The target was small ribosomal subunit protein uS15 from Dehalococcoides mccartyi: MDKQEKSLIINEFKKSENDTGSTEVQVALLTARIHQLTTHMIANKHDFHTKRSLLTLVGRRRRLLSYMRNNNGAGYQELIANLGLRK

The starting binder was a nanobody, numbered here sequentially along its chain: QLQLQESGPGLVKPSETLSLTCTVSGGSISGGEYQWGWIRQPPGKGLEWIGHIFVRGFTVYNPSLENRVTISVDTSKNQFSLKLSSVTAADTAVYYCARTSMSVDGIFIYDYRGQGTLVTVSS

Predicted complex (target, then binder):
């Protein structure tokens, strides 16, 4: 994912003009990255480094979403709806 | 009974832009919990994801194609589209439109796909 794509995602999910690292932004960036790595894994089933990276990103997103669900339930519901994530 | 149907020219000249439309029936593109995208299968080869579009309109593309690909949505027609610029013979493939679902705990799963349409790049 290039710098321009990251900037578009940050702008879409930022909570303020200076927000580049909020939980919402991080989850959105992880979701885009997870999708890209999943498409790579479909084409390259034996790339164990990419598979390991993919599992790490999924775990990180899950922990961030769990944090949001426990501390900002309304924000969590809005975020997963905006990203099209299923519970 | 969601249905996805690809449409567009079956023959495209080299260096031109391949343009396909997917018409969705039996459900709504704007309904929320899904991503909409394109995959292709070159003759005798495996499936290759092209990209998808998220609910809020941002896109994620296969890095090998991202400089040439645009996916867009027309919610008023319940359609989404693919444009792939500067095509060569290597872009000859069966193209499928698809819906994906991604859980909070996992990666995406494919749950619906169209029948596919062959696009041949030839002069």
């Amino acid at each position: 994912m290039d710098k321009q794509e990251k900037s578009l995602i940050i702008n879409e999910f930022k909570k303020s003009e200076n927000d580049t690292g909020s939980t919402e932004v991080q989850v959105a960036l992880l979701t885009a990255r997870i999708h890209q790595l999943t498409t790579h894994m479909i084409a390259n089933k034996h790339d164990f480094h990419t598979k390991r990276s993919l599992l790490t990103l999924v775990g990180r997103r899950r922990r961030l979403l769990s944090y949001m669900r426990n501390n900002n339930g309304a924000g969590y519901q809005e975020l997963i709806a905006n990203l099209g994530l299923r519970k | 009974q969601l249905q996805l149907q690809e449409s567009g020219p079956g023959l495209v000249k080299p260096s031109e832009t391949l343009s396909l439309t997917c018409t969705v029936s039996g459900g709504s593109i704007s309904g929320g919990e899904y991503q909409w995208g394109w995959i292709r299968q070159p003759p005798g080869k495996g499936l290759e994801w092209i990209g998808h579009i998220f609910v809020r309109g941002f896109t994620v593309y296969n890095p090998s194609l991202e400089n040439r690909v645009t996916i867009s949505v027309d919610t008023s027609k319940n359609q989404f589209s693919l444009k792939l610029s500067s095509v060569t013979a290597a872009d000859t493939a069966v193209y499928y439109c698809a819906r994906t679902s991604m859980s909070v705990d996992g990666i995406f799963i494919y749950d619906y796909r169209g029948q596919g349409t062959l696009v041949t790049v030839s002069s």

The site was mostly helical, taking in the target's Thr31 to Ile42, Leu54 to Leu65, and a helix end at Asn82 and Leu83 that led into the tail, Gly84 to Lys87. The binder's CDR3 reached across the first two stretches and paired with the backbone of target Arg86, while CDR2 lay against target Leu83. All structures and binding effects were computed, not measured. Each variant was compared with the template, the best design up to that point.

Ser103→Trp in CDR3 scored below the starting template. The serine's backbone had hydrogen-bonded to target Arg61. The tryptophan variant could not be placed reliably, so a lack of room for the large ring is only a possible cause.

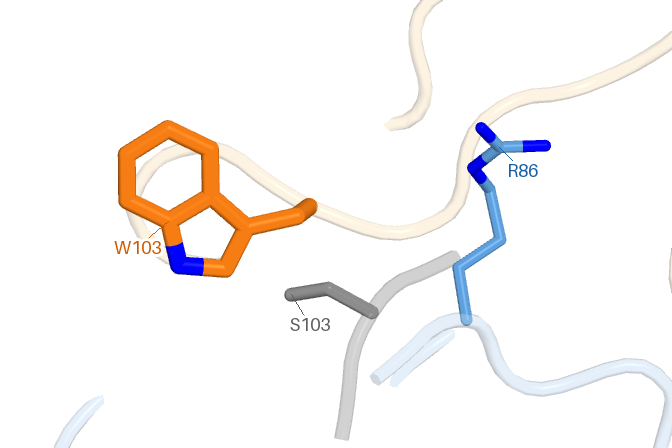
Ser103→Trp is overlaid on the earlier pose near target Arg86, with the old side chain gray, the new one orange and the target blue. Dashes in these pictures mark polar contacts in a single prediction; the text goes by what most predictions agree on, which may be fewer bonds.

Phe108→Pro, also in CDR3, was predicted to boost binding greatly. Phenylalanine had rested on target His35, Thr38, Thr39 and Ile42, whereas proline sat against Ile34, His35 and Thr38, and binder Leu47 now reached target Ile42. The compact, rigid ring may have let the loop settle more snugly. This variant became the template.

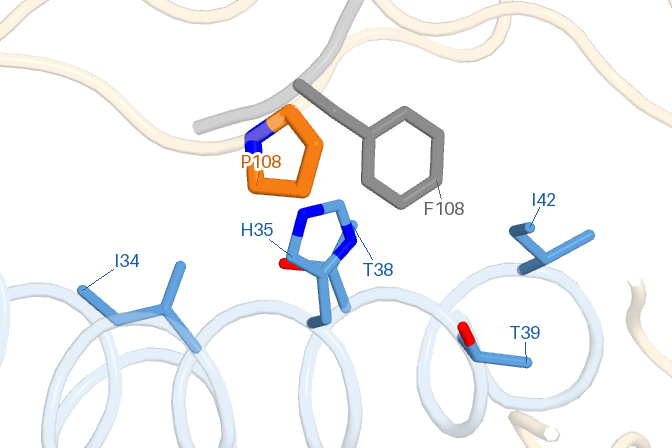
Phe108→Pro is shown with target Ile34, His35, Thr38, Thr39 and Ile42.

The CDR3 swap Met102→Ile was expected to hurt badly. Both residues touched target His35 and Leu85 and kept the backbone bond to Arg86, though binder Ile107 lost target Ile34. The contacts explain little of the drop; branching next to the backbone may have strained the loop.

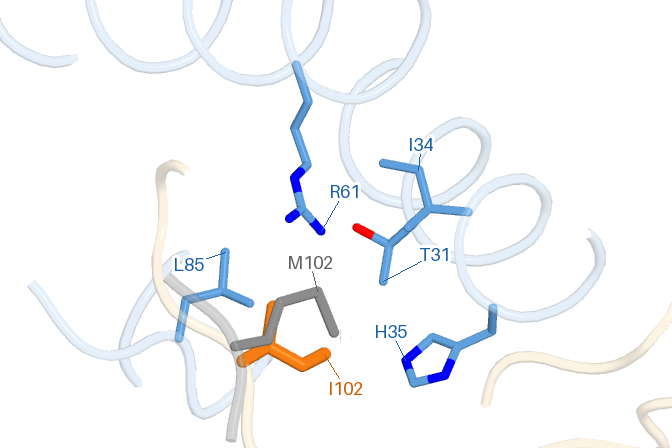
Met102→Ile is shown with target His35, Arg61 and Leu85.

Val60→Leu in CDR2 scored level with the template. The longer side chain left target Ala32 for Thr31 and Leu83, and hydrogen bonds appeared elsewhere to target His35 and Asn82. The rearrangement brought no net gain, so valine stayed.

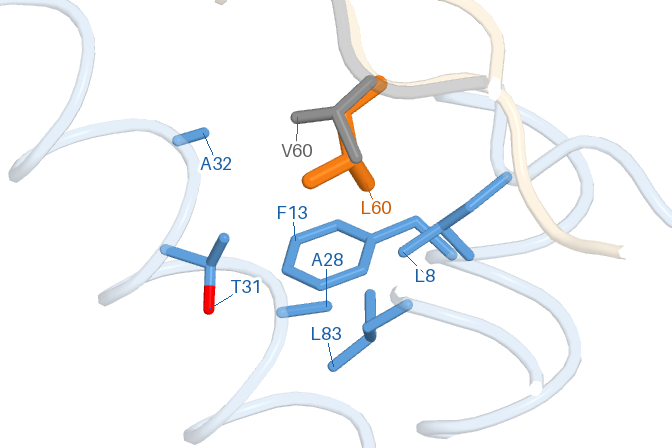
Val60→Leu appears beside target Thr31, Ala32 and Leu83.

With Gln35→Asp in CDR1, the nanobody was expected to be a weaker binder. Glutamine had hydrogen-bonded to the backbone of target Leu83 and Gly84, which aspartate only grazed. Aspartate is shorter and has no side-chain hydrogen-bond donor, and new links from binder Arg56 to target Glu78 and Asn82 apparently did not compensate.

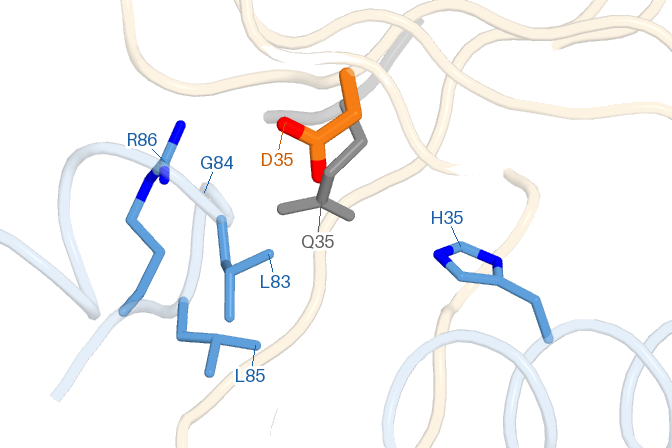
Binder Gln35→Asp is shown with target Leu83, Gly84 and Arg86.

Thr100→Ala in CDR3 left predicted binding essentially unchanged. Either residue only brushed target His35. Binder Tyr110 gained a hydrogen bond to that histidine while binder Ser101 lost one to target Arg86, perhaps an even trade. Threonine was kept.

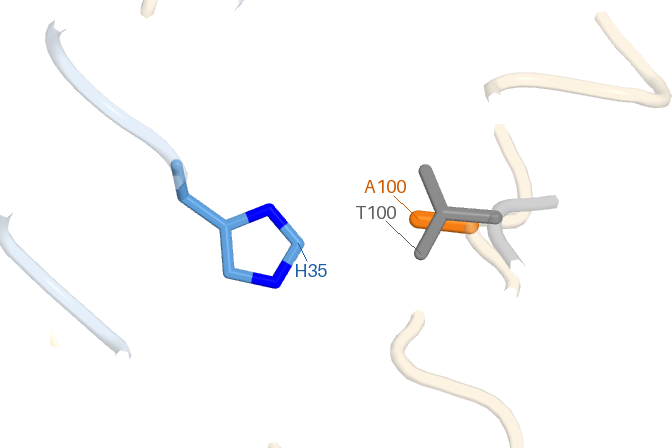
Thr100→Ala appears beside target His35.

Pro108→Asp scored far below the template. Aspartate formed a salt bridge with target Arg61 but gave up proline's packing on Ile34, His35 and Thr38. This patch seemed to need a nonpolar partner more than a charge pair.

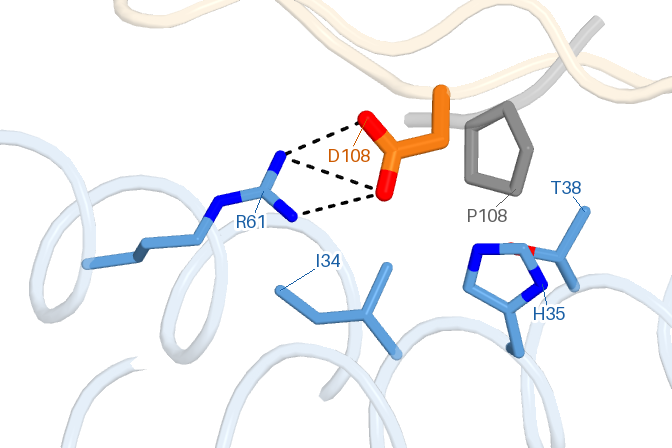
Pro108→Asp is shown with target Ile34, His35, Thr38 and Arg61.

Ser103→Met was predicted to diminish binding sharply. In the template, serine lay against target Arg86 and bonded through its backbone to Arg61. As with tryptophan, no dependable binding geometry emerged, which suggested that the position needed a small residue.

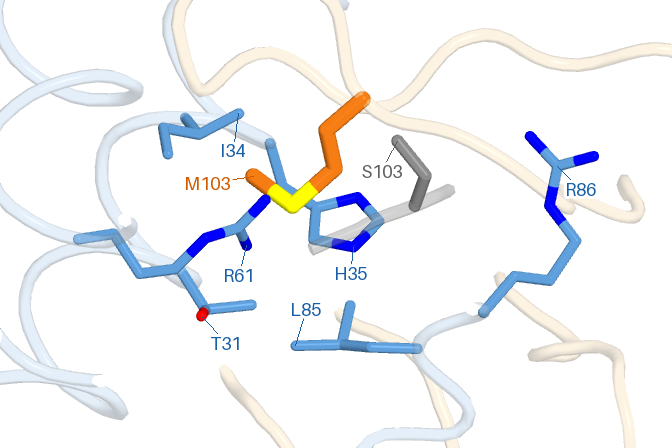
Ser103→Met is overlaid on the earlier pose near target Arg61, Leu85 and Arg86.

Arg56→Tyr in CDR2 was expected to make a much weaker binder. Arginine had skimmed target Glu78, Ala81 and Asn82, but tyrosine lay on Glu12 and Phe13, and the whole binder shifted. Binder Gln35 lost its bond to target Gly84, and binder Leu47 left target Ile42. The new contacts probably did not repay these losses.

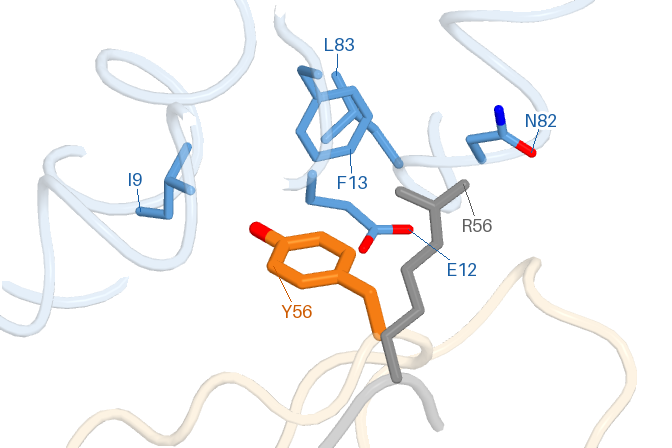
Arg56→Tyr is shown near target Glu12, Phe13 and Asn82, with the old binder overlaid on the new pose.

Ile107→Trp in CDR3 was expected neither to help nor to hurt. Isoleucine had touched target Ile34 and Leu54, while tryptophan covered Met41, Leu54 and Leu55. This hydrophobic surface seemed to accept either shape, and isoleucine stayed.

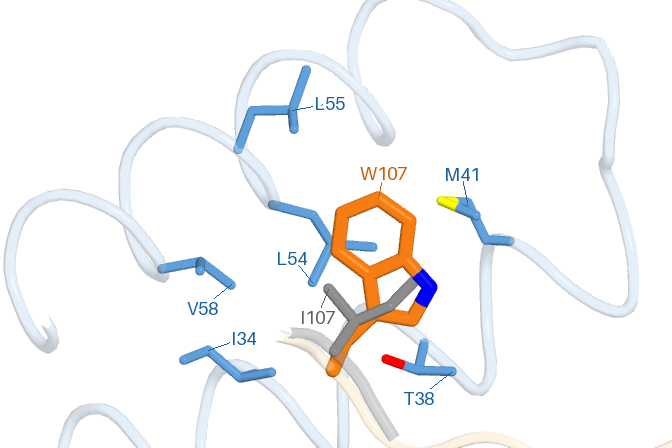
Ile107→Trp appears among target Ile34, Met41, Leu54 and Leu55.

Phe54→Thr in CDR2 scored above the template. Threonine kept the packing on target Asn82 and Leu83 and added a hydrogen bond to the Asn82 backbone. Binder His52 and Arg56 also gained hydrogen bonds, to target His35 and Asn82 respectively. Helix ends expose backbone carbonyls, which may be why a hydroxyl suited this spot. The swap was carried forward alongside Pro108.

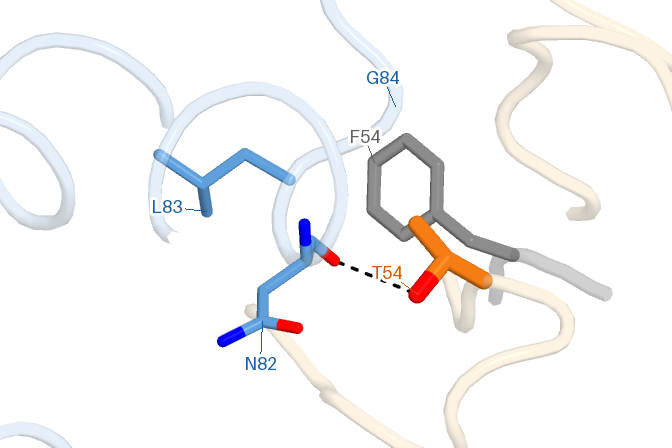
Phe54→Thr is shown with target Asn82, Leu83 and Gly84.

Gly57→Lys, further along CDR2, scored about the same as the new template. Neither residue made lasting contact with the target, so the added charge had no evident partner and was not adopted.

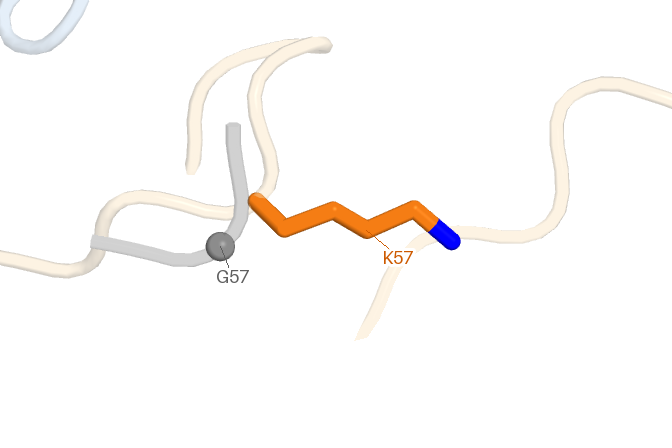
Gly57→Lys is shown with no target residue near enough to draw.

Swapping the binder's CDR2 Tyr61→Arg made little predicted difference. Both side chains sat at the fringe of the interface, scarcely meeting target Ala32. A salt bridge appeared between binder Arg56 and target Glu78, but the template stood.

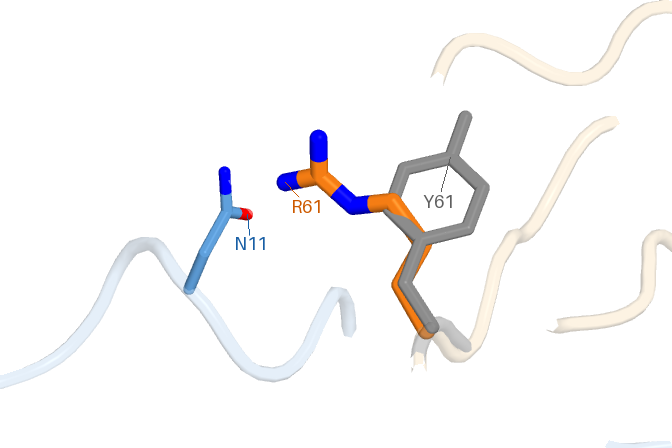
Binder Tyr61→Arg appears near target Asn11.

Arg56→Lys scored on a par with the template. Lysine preserved the packing that arginine now made on target Ala81 and Asn82, but lacked its hydrogen bond to Asn82. That bond seemed dispensable as long as the side chain remained flexible and positive. Arginine was retained.

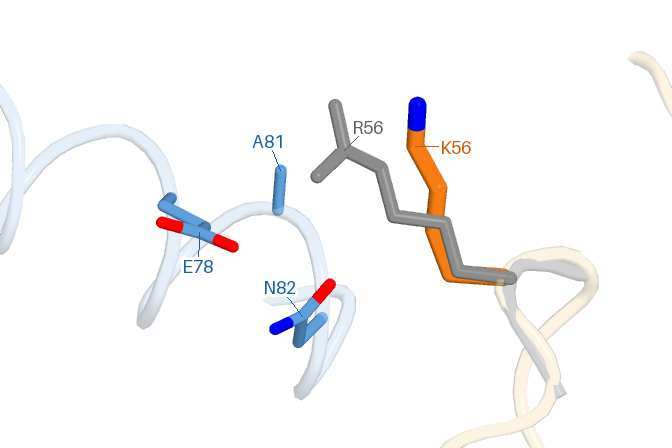
Arg56→Lys is shown with target Glu78, Ala81 and Asn82.

Gly106→Leu in CDR3 was predicted to be neutral. Glycine's backbone bond to target Arg61 gave way to a glancing contact with Val58, and binder Val104 traded target Ile80 and Lys87 for Arg62. The contacts do not show why these losses cost so little. Glycine stayed.

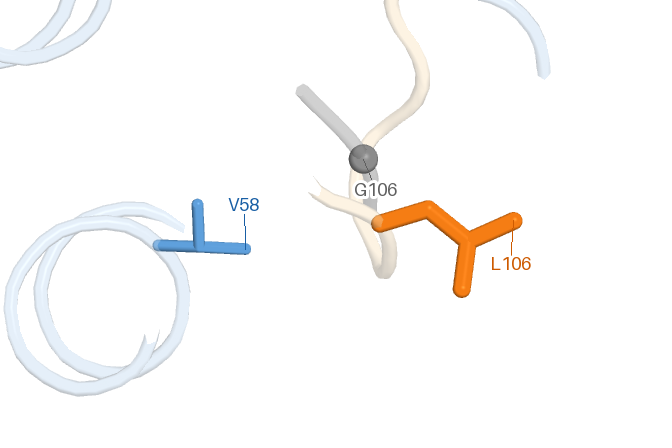
Gly106→Leu appears beside target Val58.

Met102→Asp was expected to help. Aspartate kept the contact with target Leu85 and the backbone bond to Arg86, and added a hydrogen bond to His35 and a salt bridge with Arg61. Among several shifts nearby, binder Tyr34 engaged target Arg86 and binder His52 lost its bond to target His35. A carboxylate plausibly satisfied polar neighbors that methionine and isoleucine could not. This variant became the template.

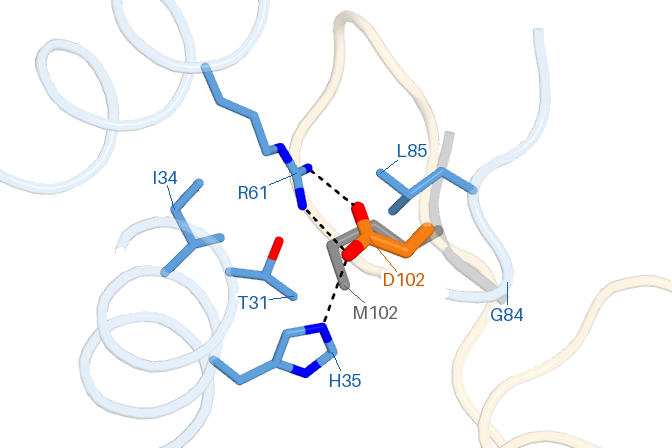
Met102→Asp is shown with target His35, Arg61 and Leu85.

Thr100→Ile scored far below that template. Threonine had by then come to rest on target His35, whereas isoleucine held no stable contact. Binder Tyr34 also let go of target Arg86, and binder Gln35 lost its bond to the target's Leu83 backbone. Since alanine had been tolerated in an earlier template, added bulk was a likelier cause than the missing hydroxyl.

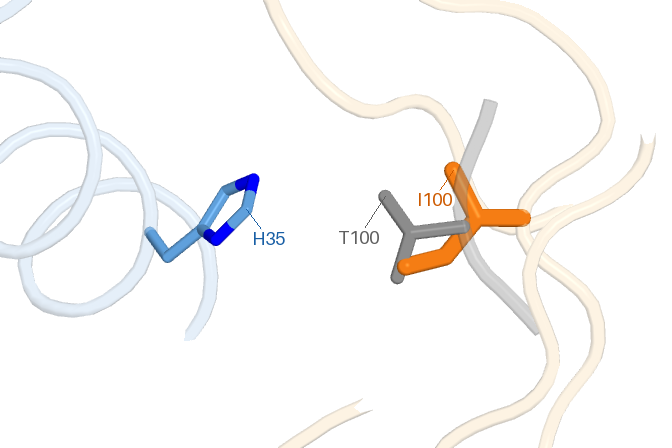
Thr100→Ile appears beside target His35.

The best design combined Phe54→Thr, Met102→Asp and Phe108→Pro, scored far above the start and had a confidently predicted interface: QLQLQESGPGLVKPSETLSLTCTVSGGSISGGEYQWGWIRQPPGKGLEWIGHITVRGFTVYNPSLENRVTISVDTSKNQFSLKLSSVTAADTAVYYCARTSDSVDGIPIYDYRGQGTLVTVSS

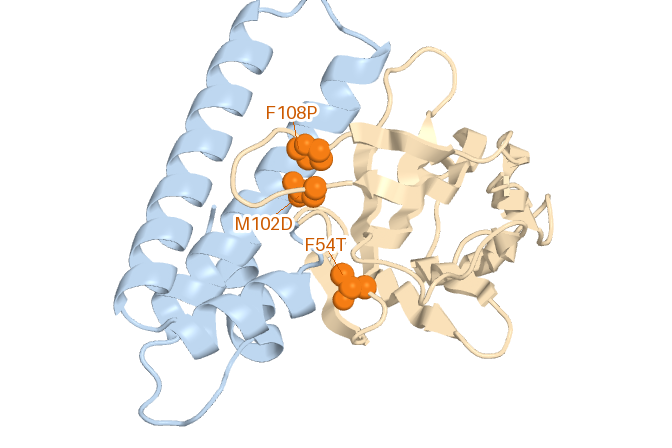
The final complex is shown with the target pale blue, the binder pale orange and the side chains that differ from the start as orange spheres.

Against this target, the predictions favored an interface built around CDR3, with the backbones of binder residues 102 and 104 paired to target Arg86. They favored aspartate at binder position 102, between target His35 and Arg61, a small serine at 103, and a compact, nonpolar proline at 108 against target Ile34 and His35. Binder position 107 accepted either hydrophobic residue tried. At the helix end around target Asn82 and Leu83, the preferred side chains could hydrogen-bond to the backbone, as binder Thr54 and Gln35 did. Binder Leu47, Trp49 and Tyr110 completed the cover of the target helix from Ala32 to Ile42.

On the binder, the predictions disfavored bulk at 100 and 103, isoleucine at 102, and tyrosine in place of a flexible, positive residue at 56. Negative charge was favored where it added polar partners while keeping the backbone pairing, and disfavored where it displaced nonpolar packing, as at binder position 108, or a hydrogen-bond donor, as at binder position 35.